The target is a DUF2846 domain-containing protein from Aquabacterium sp.

Target sequence: MRRLASRTDSGRIVVVRGQWGDLRGVAEPLLGGEPLQQMIPYSAFAVDVPAGRHQLSTGTDSTAATVDVAAGSVVAVELRRRLDTRDAYDVVPLGRQEAQTLMQGIRVLGLFDRTAPAAGGPRL

Starting nanobody, numbered sequentially along the chain: QVQLQESGGGLVQPGGSLTLSCAASGYTGNFLIVGWFRQAPGKENEGVAAIIVFGSRTTYADSVKGRFTISRDNAKDTVYLRMNSLKPEDTAIYYCASIYETLIPNRFKQYWGQGTQVTVSS

Here is the predicted structure of the unmutated complex.
Amino acid sequence: MRRLASRTDSGRIVVVRGQWGDLRGVAEPLLGGEPLQQMIPYSAFAVDVPAGRHQLSTGTDSTAATVDVAAGSVVAVELRRRLDTRDAYDVVPLGRQEAQTLMQGIRVLGLFDRTAPAAGGPRL
Amino acid sequence: QVQLQESGGGLVQPGGSLTLSCAASGYTGNFLIVGWFRQAPGKENEGVAAIIVFGSRTTYADSVKGRFTISRDNAKDTVYLRMNSLKPEDTAIYYCASIYETLIPNRFKQYWGQGTQVTVSS
Repeated sequence: MRRLASRTDSGRIVVVRGQWGDLRGVAEPLLGGEPLQQMIPYSAFAVDVPAGRHQLSTGTDSTAATVDVAAGSVVAVELRRRLDTRDAYDVVPLGRQEAQTLMQGIRVLGLFDRTAPAAGGPRL
Repeated sequence: QVQLQESGGGLVQPGGSLTLSCAASGYTGNFLIVGWFRQAPGKENEGVAAIIVFGSRTTYADSVKGRFTISRDNAKDTVYLRMNSLKPEDTAIYYCASIYETLIPNRFKQYWGQGTQVTVSS
């Protein structure tokens, strides 16, 4: 019997919009250039991804950031609106306490899955 | 089709008061956030105050805390901004904006009013 590849090599990114004063617009974060979920102010979602480096951005004018995700880990980030543009966000790491504080009264949009590989590795 | 109409702007002396109104109509989905924004000449549009329906809270810019109060009249679909102790720095076009969830879950739209001028000058 062939041993199947384990999915234990995944982690989770939690994306939060919780910044005061960021009442403007609907943001749509991109993971590796692919749209995830539209975010209103004071909202959050989670996405499961393969362990490793991922690029998170909010469009053509935003700063893309690398988010490193270890297997079995949860990494929280805030989309923090830049003061000098309407549509640009910085991706800011959050500690556990900071994330728990921001999640109070926040709209949870869901959990999404991006763990499927584009090309299969060896099936053992 | 959502429409927002502001009213209540005008000319007022420093230390005076005004109340802005935002009448809303045409929602086909869930109302989530309504806020007041302002734009002074040569400046970015900035948030002033908002009501966030989920979590049942209000928020204010630091520059207006203690002077401005946002409120909602559910019976009239109207949001108010009561502005006291007005300063020349509060001179701006004030906009009402709202975000609602469409009939498609987790799909959102934001709408803006046309704006109302507030001028604080002696």

All structures and binding effects here were predicted by computation, and none was measured.

## Mutant 1

The nanobody received I33L, F54D, R107T and F108R. Its I33 had touched target P41, F54 target I40, Y42, I106 and R107, and F108 target V26, Q38, I40 and L109. Its own R107 had formed a salt bridge with target E28. The predicted effect was strongly negative, with no reliable pose. Putting charges on two largely hydrophobic patches was probably costly.

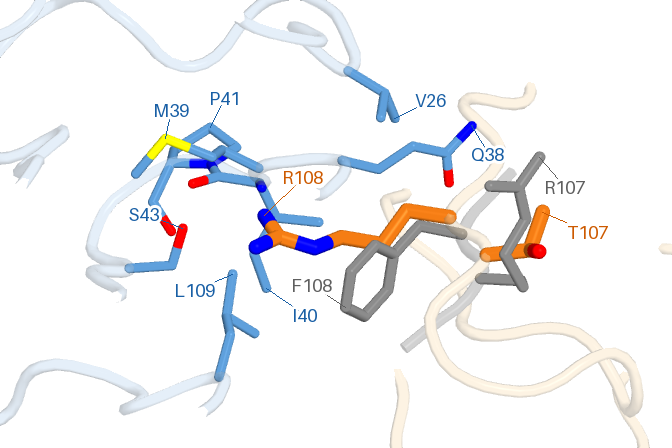
F108R and R107T overlaid on the parent pose near target V26, Q38, I40 and L109, with old side chains gray, new ones orange and target residues blue. In every panel, a dashed line is a polar contact in that particular model; the description keeps to bonds found in a majority of the models.

## Mutant 2

L32A, F54Y, N106G and F108G altered both phenylalanines, a contact with target I40, and N106, which hydrogen-bonded to target Q37, R107 and L109. This mutant was far inferior by the score and could not be placed confidently. The glycines likely removed packing and loosened CDR3.

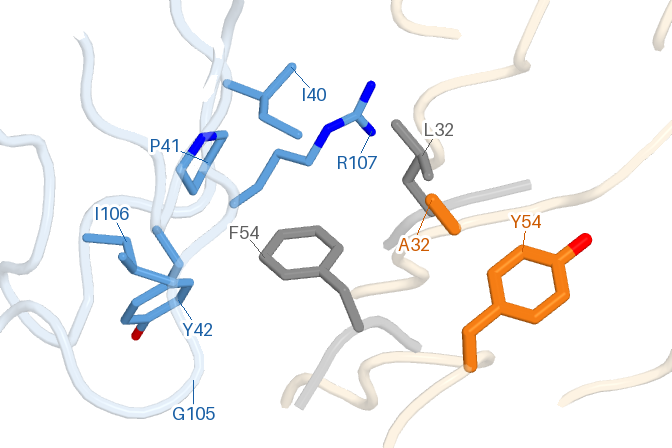
F54Y and L32A overlaid on the parent pose near target I40, P41 and Y42.

## Mutant 3

L32Y and I33T changed the CDR1 residues resting on target I40 and P41. The modelled interaction got much weaker. Y32 gained a hydrogen bond to the target P41 backbone, but T33 only grazed that proline, and F54 lost target I40 and Y42. The new bond apparently could not repay the disturbed packing.

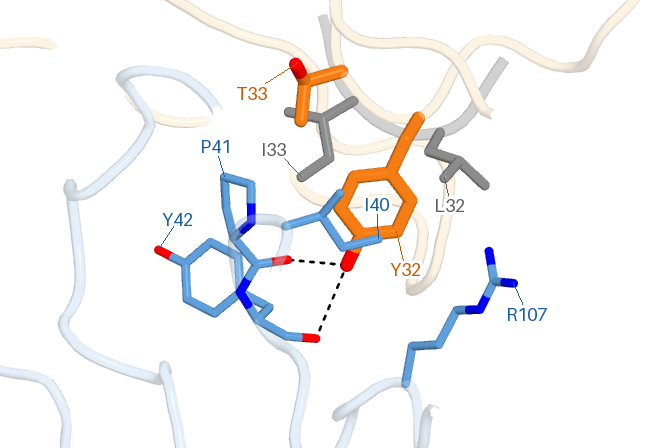
L32Y and I33T beside target I40, P41 and Y42.

## Mutant 4

L32I reshaped the contact with target I40, while F108H replaced the ring between target V26, I40 and L109. The pair was predicted to be very damaging, leaving no dependable pose. Histidine may be too small and polar for that patch.

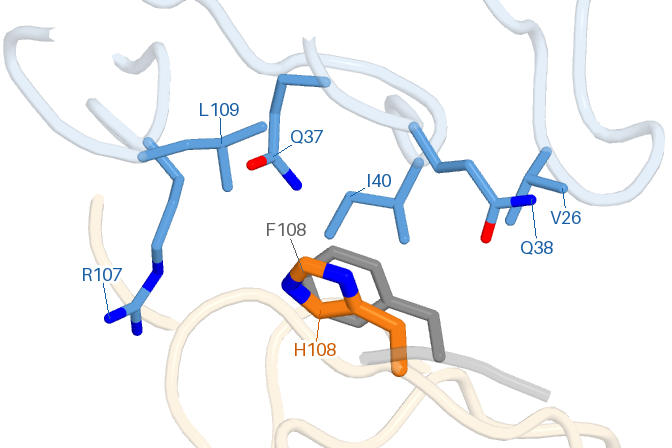
F108H near target V26, Q38, I40 and L109.

## Mutant 5

Next came F54N, R57S, I99D and R107M. Binder F54 and R57 had shared target Y42, I99 had covered target I40 and P41, and R107 had paired with target E28. The predicted effect was sharply negative, and the pose uncertain. Burying aspartate against nonpolar residues was one plausible cause.

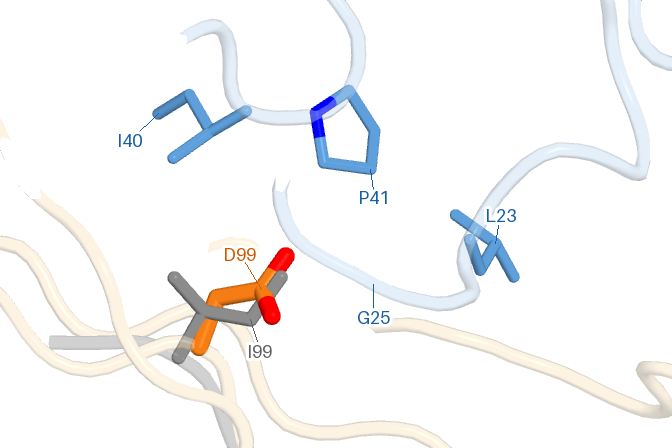
I99D overlaid on the parent pose near target L23, G25, I40 and P41.

## Mutant 6

L32F and R107F placed rings where the binder had contacted target I40 and E28, respectively. By the score, the result was greatly inferior. No trustworthy pose emerged, so crowding at position 32 remained only a guess.

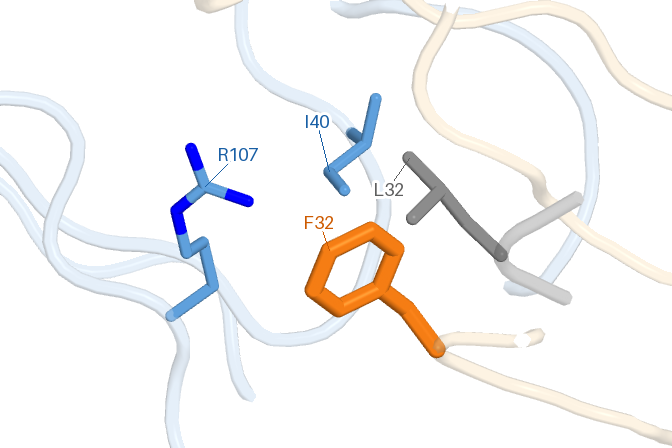
L32F near target I40 and R107.

## Mutant 7

F54M and F108S removed the two rings that shared target I40. The modelled interaction weakened greatly, and no pose was convincing. Serine presumably left most of the space at 108 unfilled.

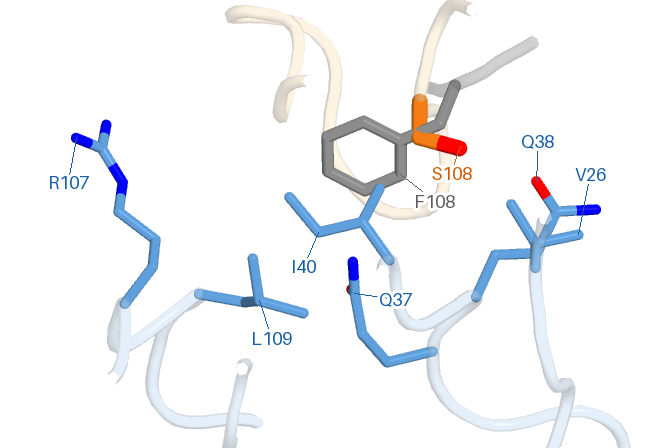
F108S near target V26, Q38, I40 and L109.

## Mutant 8

V34T and T58K changed two binder residues with no lasting target contact. The predicted effect was positive, and this became the parent sequence. Neither new residue held a steady contact either, so the contacts did not explain the gain.

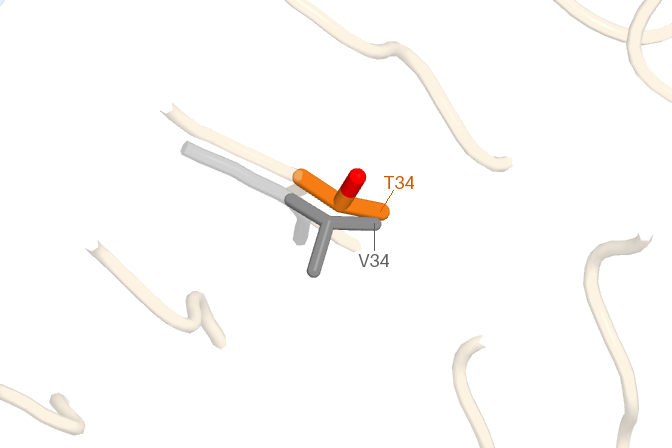
V34T, with no target residue close enough to draw.

## Mutant 9

I33L, F54Y, N106S and R107Y followed. Binder I33 now touched target I40 and P41, F54 lay against target Y42, N106 held its hydrogen bonds, and R107 merely brushed target Q38. The mutant was inferior by the score. Y54 bonded to the target P41 backbone, but L33 lost target I40, and S106 kept only the backbone bond to target Q37. The losses probably outweighed the additions.

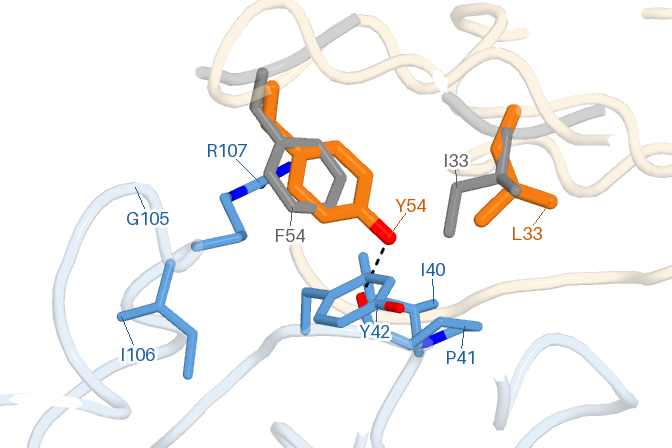
F54Y and I33L near target I40, P41 and Y42.

## Mutant 10

I33R, A50I, R57Y and F108Y altered contacts with target P41, L23, Y42 and the V26 patch, respectively. Together they were predicted to be highly damaging, with no credible pose. Extra bulk or buried polar groups could have been responsible.

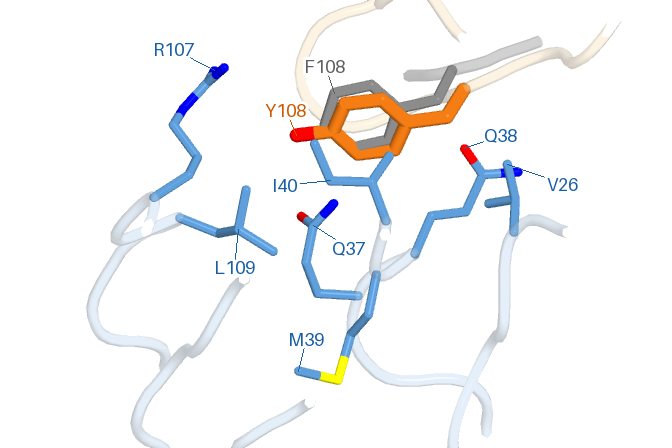
F108Y overlaid on the parent pose near target V26, Q38, I40 and L109.

## Mutant 11

E101D and N106R changed two partners of target R107, one making a salt bridge and the other a hydrogen bond. The modelled interaction became far weaker. D101 kept the bridge, but R106 lost target Q37 and brought a positive charge beside target R107, suggesting repulsion.

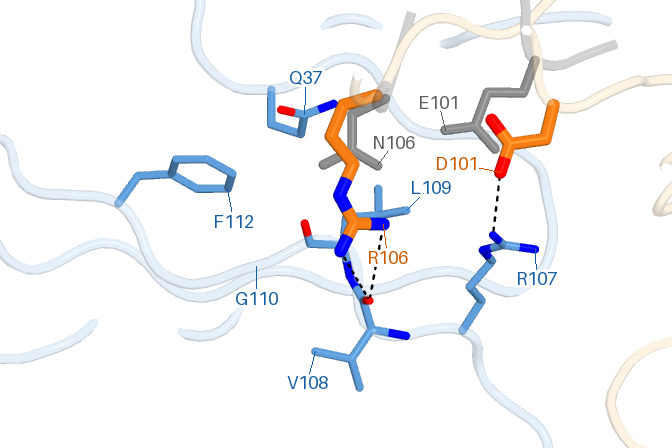
N106R and E101D near target Q37, R107 and L109.

## Mutant 12

I52E replaced a contact with target Y42, and F108A cut back the ring on target V26, I40 and L109. The predicted effect was heavily negative, and the binder's placement unresolved. Both mutations likely sacrificed hydrophobic packing.

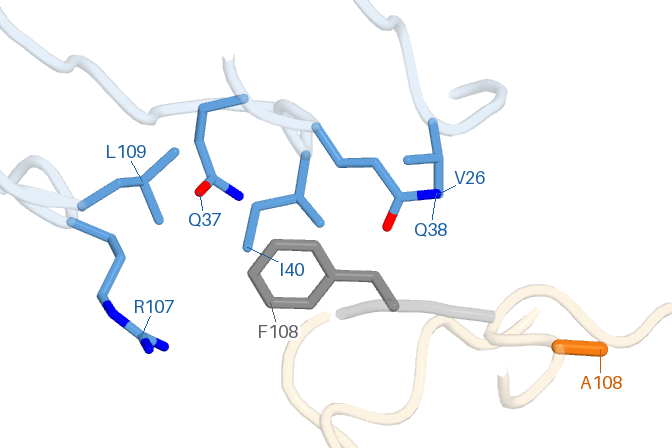
F108A overlaid on the parent pose near target V26, I40 and L109.

## Mutant 13

R57K and Q110E came together. Binder R57 had touched target Y42 and bonded to the target Q104 backbone, while Q110 bonded to the target G25 backbone. The pair was predicted to be advantageous and was carried forward. K57 made little contact, but E110 kept its bond and added a salt bridge with target R24. Charge pairing may have helped, though neither mutation was tested alone.

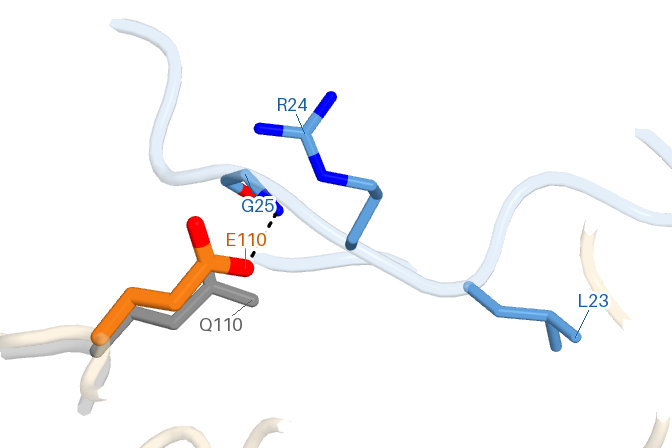
Q110E beside target L23, R24 and G25.

## Mutant 14

This mutant combined F54V, K57S, T59F and L103D. Binder F54 had rested on target I40, Y42 and R107, K57 and T59 had only skimmed target Y42 (T59 also L23), and L103 had no steady partner. The result was superior by the score and became the parent sequence.

F59 spread over target W20, G21 and L23, and I52 also reached W20. V54 touched target I106 and R107, while S57 and D103 made little or no contact. The new aromatic packing was a plausible source of the gain, although four mutations shared the credit.

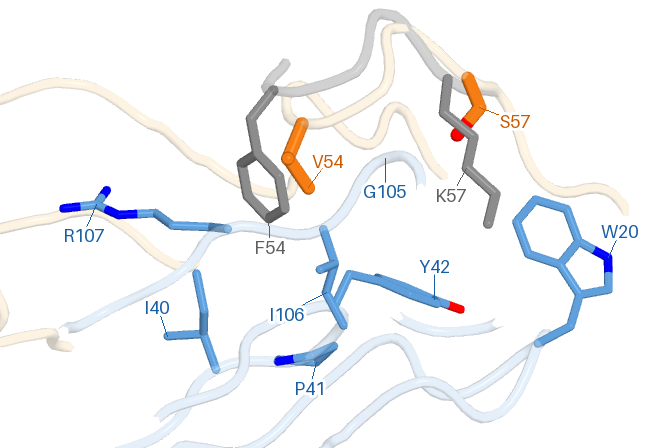
F54V and K57S near target W20, Y42, I106 and R107.

## Mutant 15

I52T and N106E changed the contact with target W20 and Y42 and the bonds to target Q37, R107 and L109. The modelled interaction was much weaker. T52 lost steady contact, and E106 only grazed target Q38. An opposite charge near target R107 seemed no substitute for asparagine's fit.

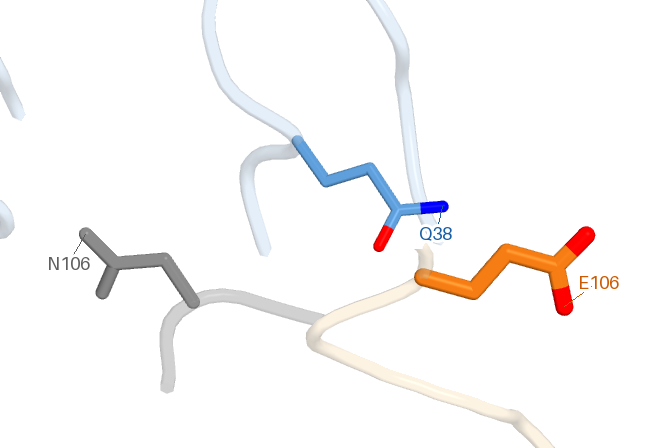
N106E near target Q38, with the old binder overlaid on the new pose.

## Mutant 16

V54F and F59T restored two starting residues, alongside R107E and E110L. Binder V54 had touched target I106 and R107, F59 the target W20 patch, R107 the edge of target Q38, and E110 the target G25 backbone. The combination was predicted to be severely damaging. F54 regained target I40 and Y42, but T59 lost target G21 and L23, and L110 lost the hydrogen bond. Those losses may have dominated.

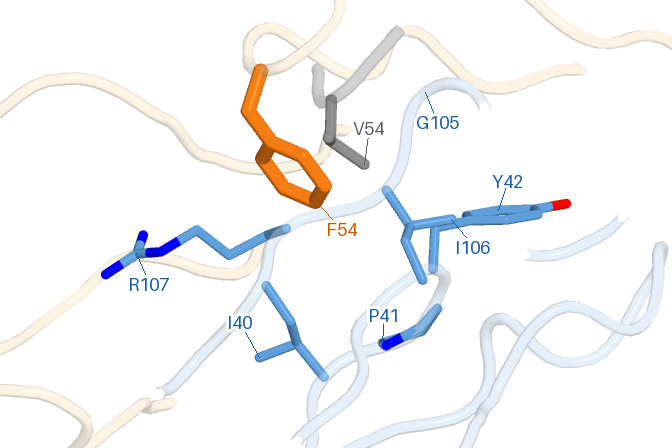
V54F near target I40, Y42, I106 and R107.

## Mutant 17

E101F and N106Y put rings in place of the polar partners of target R107. The predicted effect was strongly negative. The salt bridge vanished, and Y106 retained only the backbone bond to target Q37, suggesting that this region needed polar pairing more than bulk.

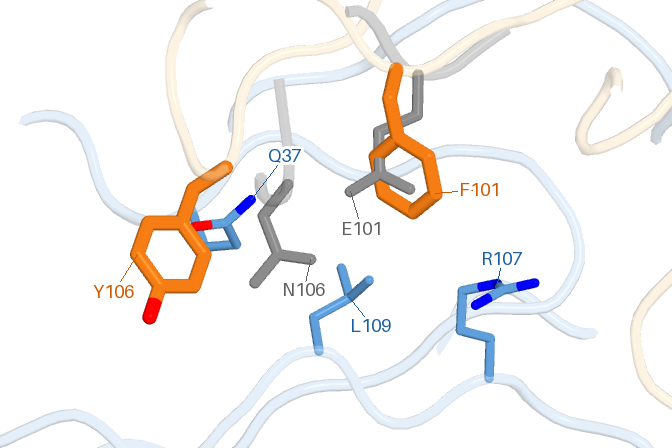
N106Y and E101F near target Q37, R107 and L109.

## Mutant 18

S57H, E101D, N106S and F108H altered a faint contact with target W20 and three CDR3 residues around target R107. This mutant was far inferior by the score and lacked a reliable pose. Disturbing polar contacts and packing together was probably too much.

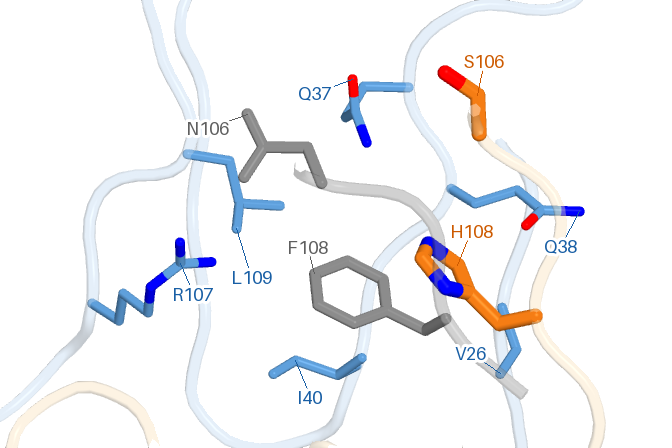
F108H and N106S near target V26, Q37, I40, R107 and L109.

## What the target wants

The best design was mutant 14, carrying V34T, F54V, R57S, T58K, T59F, L103D and Q110E. It was far superior to the start by the score, with a confidently predicted interface.

Final sequence: QVQLQESGGGLVQPGGSLTLSCAASGYTGNFLITGWFRQAPGKENEGVAAIIVVGSSKFYADSVKGRFTISRDNAKDTVYLRMNSLKPEDTAIYYCASIYETDIPNRFKEYWGQGTQVTVSS

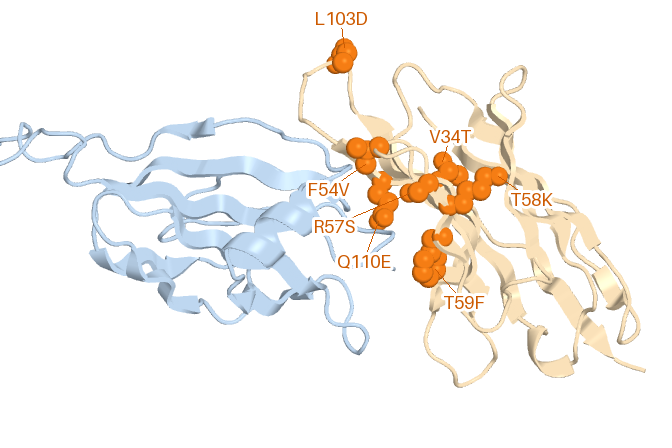
The final complex, with the target pale blue, the binder pale orange and side chains that differ from the start as orange spheres.

The predictions favored phenylalanine at binder position 108, against target V26, I40 and L109. Every mutant replacing it lost a confident pose, though each carried other mutations. They also favored nonpolar L32, I33 and I99 over target I40 and P41, I52 on target W20 and Y42, and an aromatic residue at 59 over target W20, G21 and L23. Valine sufficed at 54 in that setting.

Among polar residues, the predictions favored an acid at binder 101 facing target R107, and asparagine at 106 bonding to target Q37, R107 and L109. Glutamate suited 110, bonding to the target G25 backbone, although its salt bridge with target R24 did not persist in the final model. The predictions argued against charges on the hydrophobic patches, a positive residue at 106, and trading established packing for an extra hydrogen bond.